# Predicted effects of minibinder mutations on binding to a Burkholderiales SET domain protein

The target was a SET domain-containing protein from Burkholderiales.

Target sequence: MRRQAIGRRQACASPLVHPASTLMSHFASATPATSPLFRVQTSEIHGEGLFAARALPANTTLGRYGGQRLSPAEVTEMDWNSQITYLFGLSDGMVIDGSRGGNALRHLNHSCSPNCEAVETRTSDGTLQLEIVTLRDVLADEELCIDYALAIDVSESPDRYPCVCLSATCRGTMVASN

Starting minibinder sequence: MSRLELPALPFARIREGGRSYRFVPYAIRHEGRRYVVVNPPQRFDDESEEEWEERVRRRVREAFPDFPADEIVYLDERLRR

Folding the sequences together gives this model.
């Protein structure tokens, strides 16, 4: 298992292959209820980011963080020396790898003053999953962010994980204040 | 344990009883012993230290039901060593 070194998103780690026709086919069939909640575009923070496609009330569920689920044993076998992004940990030691079969939510960037939160929920069969939920009302075109709140070993310095999110309350690091 | 290298990645928040916290677990085998390494979650204002310890142990049992830990180790080793 591993919880170190990679919590920052890489720019354009994979293009979200939304079939262009899927977004463009929106012209052909959409009702107001099917309008997208968000879209991927270039971020001022880093690389790609996730942006509100319309005003979103507080407590809006954006979706489930997709990707291949890795068991604790598989996490232990990972090569942590490679650039590993889009990983998200669960409270049962599983990890979701958003680079494999993931969705647009993998583009969520970090902010020390986030407008979204990654919340662990349980499916009816007992499987843990991640939902991304807005913490407050969000304006259209606002970038959607979560607080990565990285957990690091005591031997590591928060300076290894710098943050420049430019919020008034920026911690200077993506590491949790814990 | 010669070196414990843990990944630094984001974890989801658990919402429980109107509270929100992270639980960050790792299961590690080292020199024949089984460790569960955790980032200690916030203790709530109305939670005794004993209640907090039981919440942590419960989460460890739920996370790793088939991995009976010999020791729970906290990421902030200054408080536990």
């Amino acid at each position: 298992m591993r919880r170190q070194a990679i919590g920052r998103r890489q720019a354009c780690a994979s293009p979200l292959v939304h079939p262009a026709s899927t977004l463009m086919s929106h012209f052909a069939s959409a009702t107001p209820a099917t309008s997208p909640l968000f879209r991927v575009q270039t971020s001022e923070i880093h690389g790609e980011g996730l942006f509100a496609a319309r005003a979103l009330p507080a407590n809006t569920t954006l979706g489930r963080y997709g990707g291949q689920r890795l068991s604790p044993a598989e996490v232990t076998e990972m090569d942590w020396n490679s650039q590993i992004t889009y990983l998200f940990g669960l409270s049962d030691g599983m990890v979701i790898d958003g680079s494999r079969g993931g969705n647009a939510l993998r583009h969520l960037n970090h902010s020390c003053s986030p407008n979204c939160e990654a919340v662990e929920t349980r499916t009816s069969d007992g499987t843990l999953q991640l939902e991304i939920v807005t913490l407050r009302d969000v304006l259209a075109d606002e970038e959607l962010c979560i607080d990565y709140a990285l957990a690091i070993d005591v031997s590591e310095s928060p300076d290894r994980y710098p943050c420049v999110c430019l919020s008034a309350t920026c911690r200077g690091t993506m590491v949790a204040s814990n | 344990m010669s070196r414990l290298e843990l990944p630094a990645l984001p974890f989801a928040r658990i919402r429980e009883g109107g509270r929100s916290y992270r639980f960050v677990p790792y299961a590690i085998r080292h020199e024949g012993r089984r460790y569960v390494v955790v980032n200690p979650p916030q203790r709530f204002d109305d939670e005794s230290e004993e209640e907090w310890e039981e919440r942590v142990r419960r989460r460890v049992r739920e996370a790793f039901p088939d991995f009976p830990a010999d020791e729970i180790v906290y990421l902030d080793e200054r408080l536990r060593r």

All structures and binding effects were predicted by computation, and none was measured experimentally.

## 1. P7E

Per the model, P7E probably left recognition of the target intact. Binder loop residue P7 had rested against target R3 and W80, and glutamate kept only the W80 contact. Neither the proline ring nor the R3 contact appeared essential in this background. The starting design remained the running best.

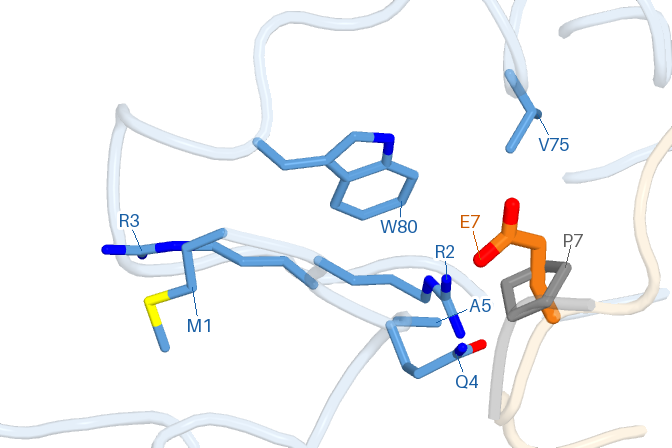
P7E is shown near target R3, V75 and W80, with the old side chain in gray, the new one in orange and target residues in blue. In every panel, a dashed line is a polar contact in that particular model; the text counts only contacts that most of the models share.

## 2. L9I

The L9I variant was predicted to gain affinity for the target. In the same binder loop, leucine had contacted target L87, F88 and V95, whereas isoleucine contacted L87 and V95. Its different branching may have suited this hydrophobic patch, although the contacts alone did not explain the gain. L9I was carried forward.

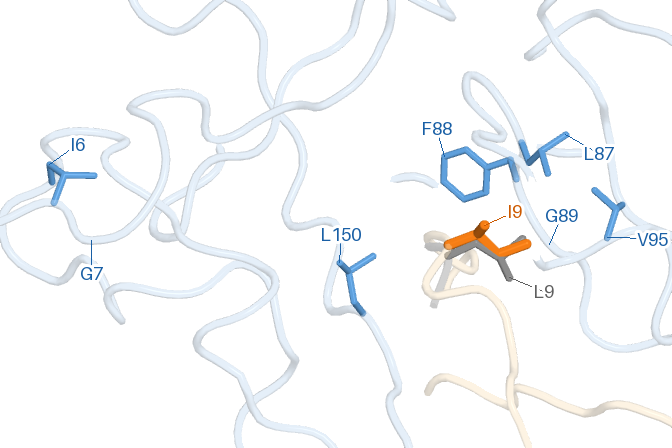
L9I is shown with target L87, F88, G89 and V95.

## 3. A8Y

The A8Y variant showed better predicted binding. Alanine in the binder loop had touched target L150 and Y161. Tyrosine kept Y161 and exchanged L150 for A151 and I152, while binder F67 gained a contact with target P72. The aromatic ring plausibly covered more of this largely nonpolar target loop than a methyl group could. A8Y joined L9I in the running best.

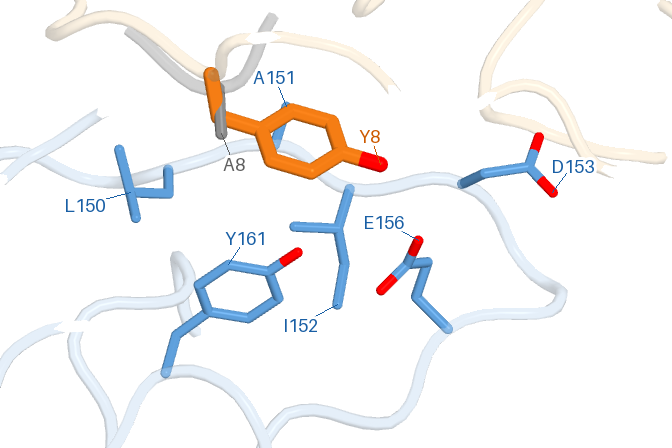
A8Y is shown with target L150, A151, I152 and Y161.

## 4. A12M

Modelled binding was examined for A12M, and the result was a large loss relative to the running best. Binder loop residue A12 had sat against target strand residue A118, but the methionine variant could not be placed reliably on the target. A lack of room for the longer side chain was one possible cause. The mutation was dropped.

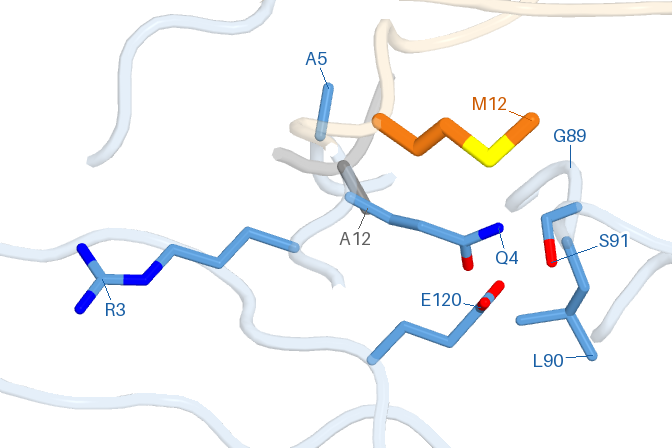
A12M is shown with target G89, L90, S91 and E120.

## 5. I14N

Per the model, I14N probably impaired recognition severely. I14, in the binder's first strand, had packed against target E120, and no dependable binding arrangement emerged with asparagine. Replacing a nonpolar, strand-favoring residue with a polar amide may have weakened either that packing or the strand itself. Isoleucine was retained.

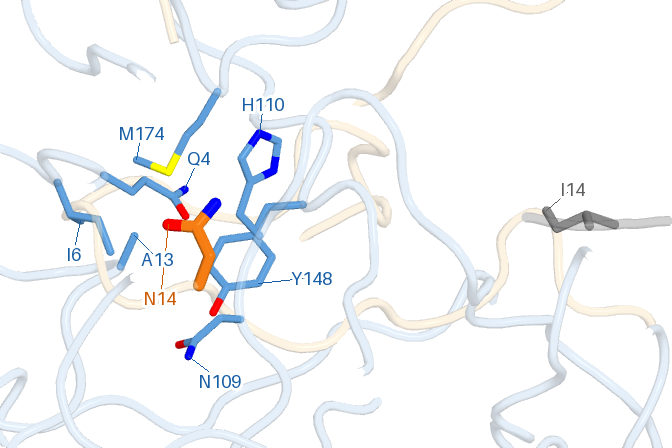
I14N is shown overlaid on the earlier design's pose, with target N109, H110, Y148 and M174.

## 6. L6I and Y8A

The variant with L6I and Y8A was predicted to lose affinity. In the binder loop, L6 had no stable partner, and I6 only grazed target A151 and D153. Alanine at position 8 kept target Y161 but gave up A151 and I152. The binder shifted, separating its I14 from target E120. Removal of the tyrosine was a plausible cause given candidate 3, although this pair did not separate the two effects. Neither mutation was kept.

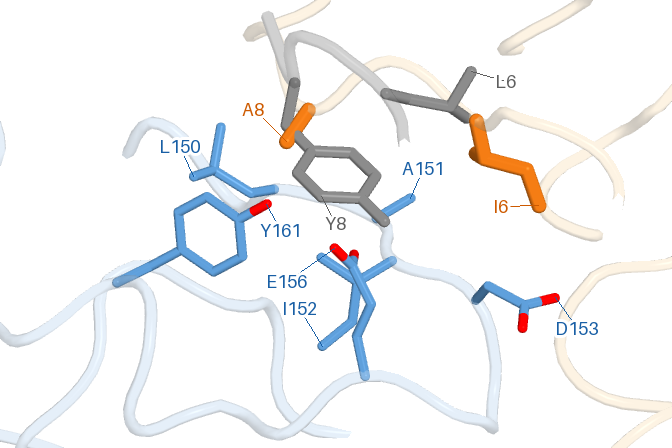
Y8A and L6I are shown with target A151, I152, D153 and Y161.

## 7. R15M and R59S

The variant with R15M and R59S showed much poorer predicted binding. In the binder's first strand, methionine preserved the contact of R15 with target V119 but could not form its salt bridge to E117. In the binder helix, serine lost the hydrogen bond from R59 to target S91. Either missing polar interaction could have contributed, and both arginines were retained.

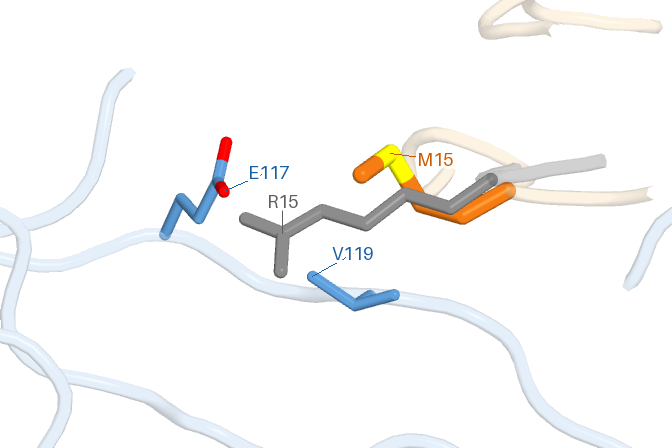
R15M is shown with target E117 and V119.

## 8. L6M and P7I

For L6M with P7I, computed binding fell far below that of the running best. Binder position 6, previously without a steady partner, brushed target R2, while I7 kept the proline's contact with target W80 and added V75. The binder moved, and its I14 left target E120. The added nonpolar contact apparently did not compensate for the rearrangement, and the pair was discarded.

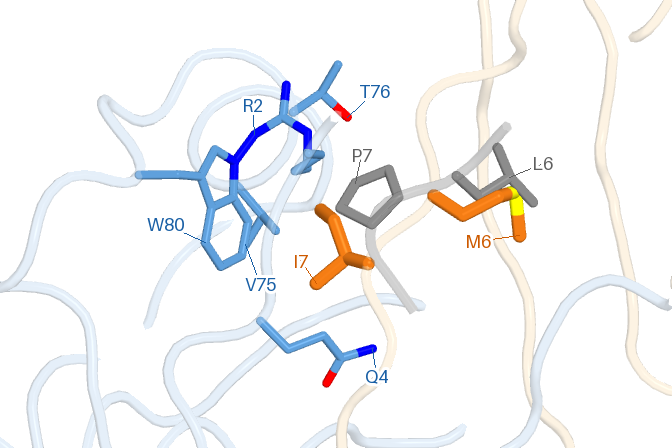
P7I and L6M are shown with target R2, V75 and W80, with the old binder overlaid on the new pose.

## 9. F11V

According to the model, F11V probably impaired recognition greatly. Binder loop residue F11 had packed against target A151 and formed a backbone-to-backbone hydrogen bond with Y148. Valine made only glancing contacts with target F88, G89 and Y148, and the displaced binder lost the contact between its Y8 and target A151. The smaller, β-branched side chain may have failed to hold the loop in position for backbone pairing. Phenylalanine was retained.

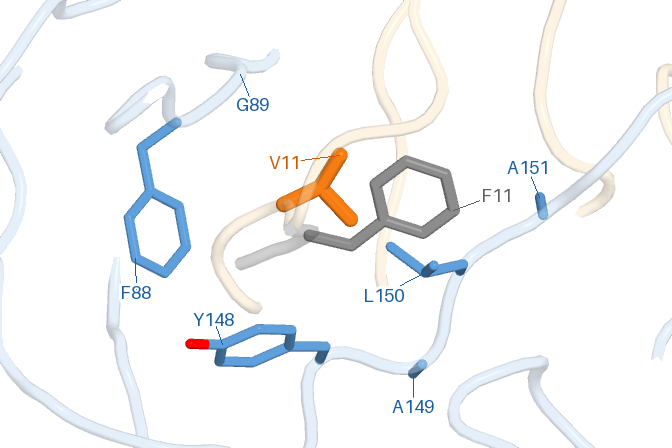
F11V is shown with target F88, G89, Y148 and A151.

## 10. I9K

The I9K variant was predicted to lose much of its affinity. In the running best, binder I9 lay against target L87, whereas the lysine variant yielded no reliable complex. A charged amine would probably be costly to bury against this hydrophobic strand residue. The mutation was rejected.

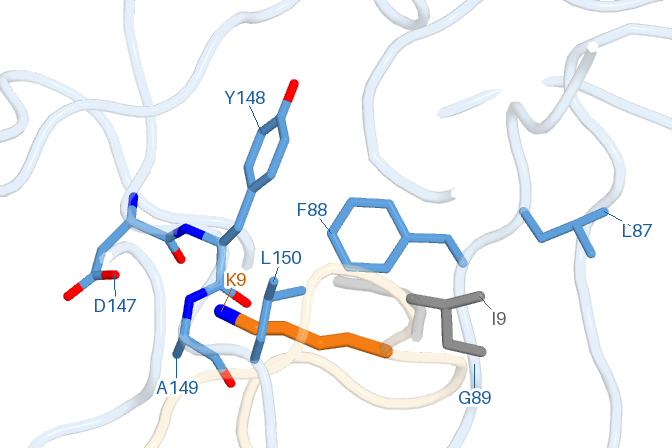
I9K is shown overlaid on the earlier design's pose, with target L87, F88, G89 and Y148.

## 11. R3N and Y8L

The variant with R3N and Y8L showed far poorer modelled binding. Near the binder's N terminus, R3 had formed a salt bridge with target E156 while lying close to the like charge of R160, and asparagine made no lasting contact. Leucine at binder position 8 kept target I152 and Y161 but lost A151, and the pose changed. The costs of losing the salt bridge and the aromatic ring could not be separated. Neither mutation was carried forward.

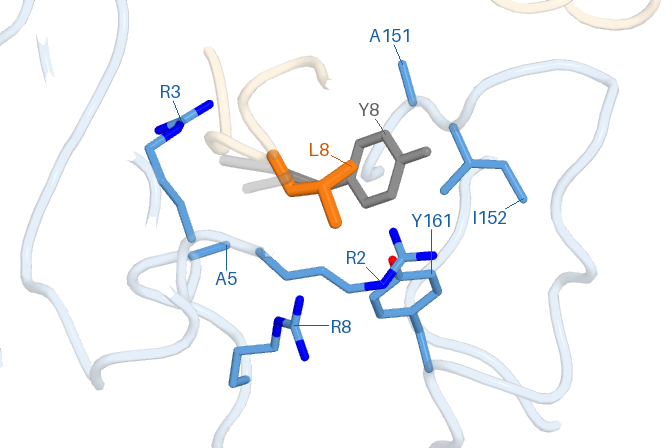
Y8L is shown with target A151, I152 and Y161.

## 12. L6R

When binding was computed for L6R, the result was a large loss relative to the running best. Binder L6 had no persistent target contact, and arginine only skimmed target W80. The binder nevertheless shifted, separating its I14, A27 and R29 from target E120, P72 and T76, respectively. The local contacts did not explain the loss, which suggested an indirect effect on loop placement. L6R was dropped.

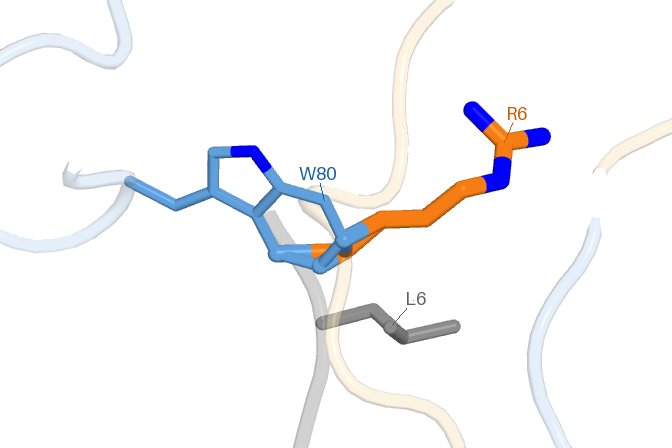
L6R is shown with target W80.

## 13. P7I

Per the model, P7I alone probably impaired recognition. Isoleucine again contacted target V75 as well as W80, but the binder moved, and its Y8, I14 and P25 lost target Y161, E120 and S91, respectively. Because glutamate had been tolerated in the starting design, β-branched bulk seemed a likelier cause than the absence of proline. The greater loss in candidate 8 suggested that L6M had added a penalty there. Proline was retained.

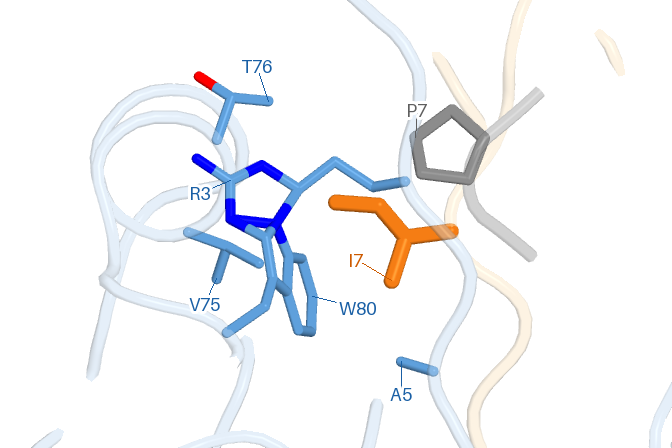
P7I is shown with target V75, T76 and W80, with the old binder overlaid on the new pose.

## 14. P7I and V24P

The variant with P7I and V24P was expected to lose affinity sharply. Binder position 7 moved from target W80 to I84, and position 24, in the binder's third strand, lost its contact with target G89. The loss exceeded that of P7I alone, possibly because proline lacks a backbone amide hydrogen and fits poorly in strands. Both mutations were discarded.

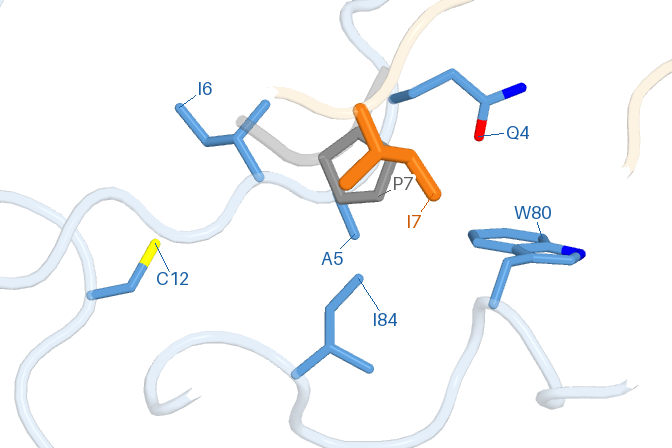
P7I is shown with target W80 and I84.

## 15. P7W and F11L

The variant with P7W and F11L showed much poorer predicted binding. Binder W7 reached beyond target W80 to A5, P72, V75, T76 and V95. Binder L11 made only marginal contacts and lacked the backbone hydrogen bond to target Y148, and the pose shifted. This resembled F11V, although the bulky tryptophan could also have displaced the loop. The running best was unchanged.

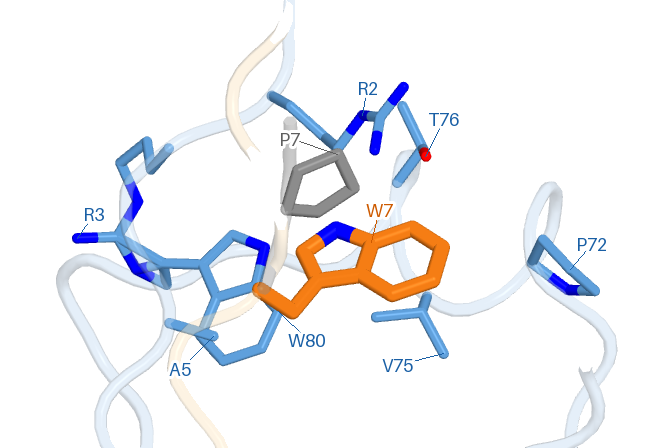
P7W is shown with target P72, V75, T76 and W80, with the old binder overlaid on the new pose.

## 16. I28M

For I28M, the computed result was a loss of binding relative to the running best. In the binder's third strand, I28 had lightly touched target T76, whereas methionine found no steady partner. As the pose changed, its neighbors A27 and R29 lost target P72 and T76. The β-branched isoleucine may have helped to seat this strand against the target helix, and it was retained.

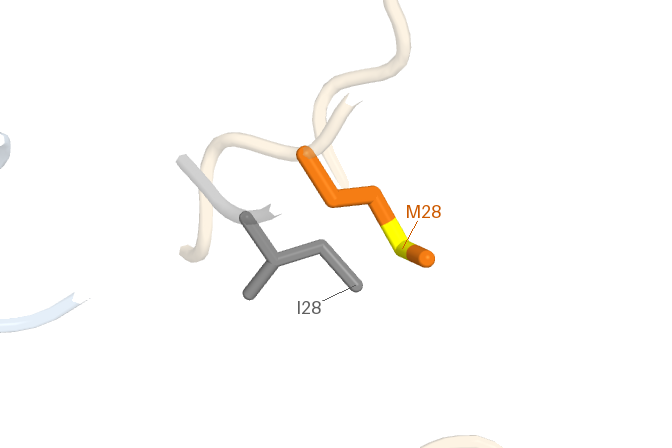
I28M is shown with the old binder overlaid on the new pose and no target residue close enough to draw.

## 17. F23Y

The model indicated that F23Y probably impaired recognition. Both aromatic residues at this binder loop position packed against target S91, so the local contact did not explain the loss. Elsewhere, binder Y8 exchanged target A151 and I152 for L150, and binder F67 lost target T76, suggesting that the added hydroxyl acted indirectly. The mutation was not kept.

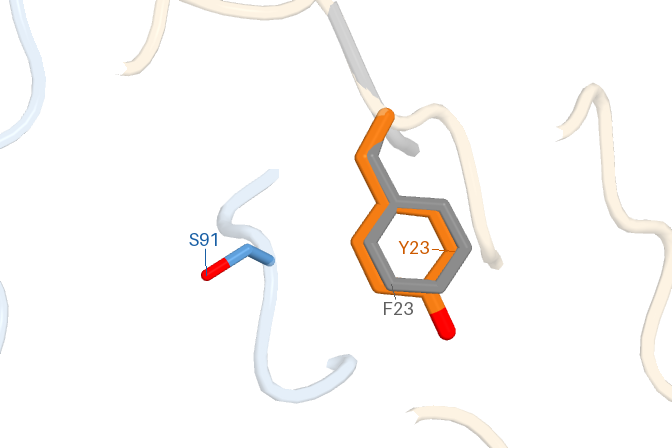
F23Y is shown with target S91.

## 18. L6I and I9L

The variant with L6I and I9L was predicted to gain affinity. Binder I6 lightly touched target D153, where leucine had lacked a stable partner, and the restored L9 contacted target W80 as well as L87. Binder Y8 gained a hydrogen bond to target E156, and binder A12 gained contacts with target V119 and E120, suggesting a better-seated loop.

Neither mutation could be credited alone. Since I9L reversed the mutation favored in candidate 2, the preference at position 9 may have depended on its neighbors. Both mutations were carried forward.

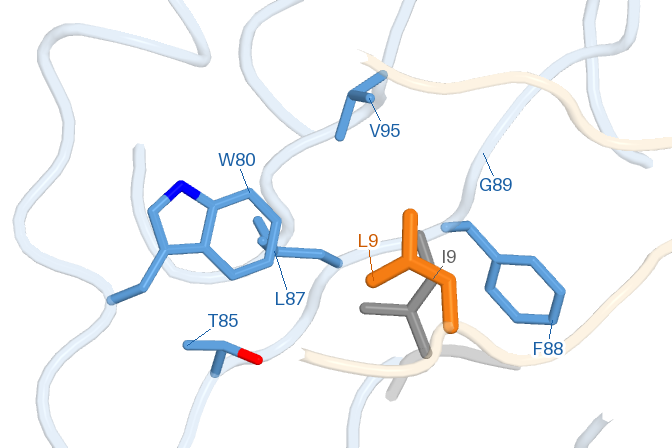
I9L is shown with target W80, L87, F88 and V95.

## Overall ranking and interface preferences

Candidate 18 was the best design overall and ranked far above the start in predicted binding. Its net mutations were L6I and A8Y.

Final sequence: MSRLEIPYLPFARIREGGRSYRFVPYAIRHEGRRYVVVNPPQRFDDESEEEWEERVRRRVREAFPDFPADEIVYLDERLRR

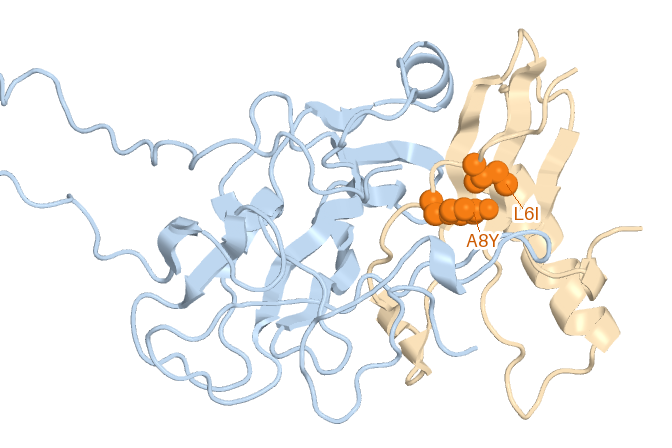
The final complex is shown with the target in pale blue, the binder in pale orange and the side chains that differ from the start as orange spheres.

The predictions favored an interface built around binder positions 7 to 15. Tyrosine was preferred at position 8, where it packed against target A151, I152 and Y161 and hydrogen-bonded to E156 and the D153 backbone. Position 9 suited leucine or isoleucine against target L87. Phenylalanine at position 11 supported backbone pairing with target Y148, a small alanine at 12 fitted against target A118 to E120, and isoleucine at 14 packed against E120. Binder R13 and R15 both formed salt bridges with target E117, although neither was tested alone.

Beyond this segment, the predictions favored keeping binder F23 against target S91, V24 against target G89 and I28 beside target W80. Proline at binder position 7 and isoleucine or leucine at 6 suited the loop.

The predictions disfavored a positive charge at binder position 6 or 9, a long side chain at 12, a polar amide at 14, tyrosine at 23 and methionine at 28. Bulky hydrophobic residues at 7, smaller aliphatic residues at 11 and proline at 24 also fared poorly, although some of that evidence came from paired mutations. Extra contact at a single position was generally not favored when the rest of the binder shifted with it.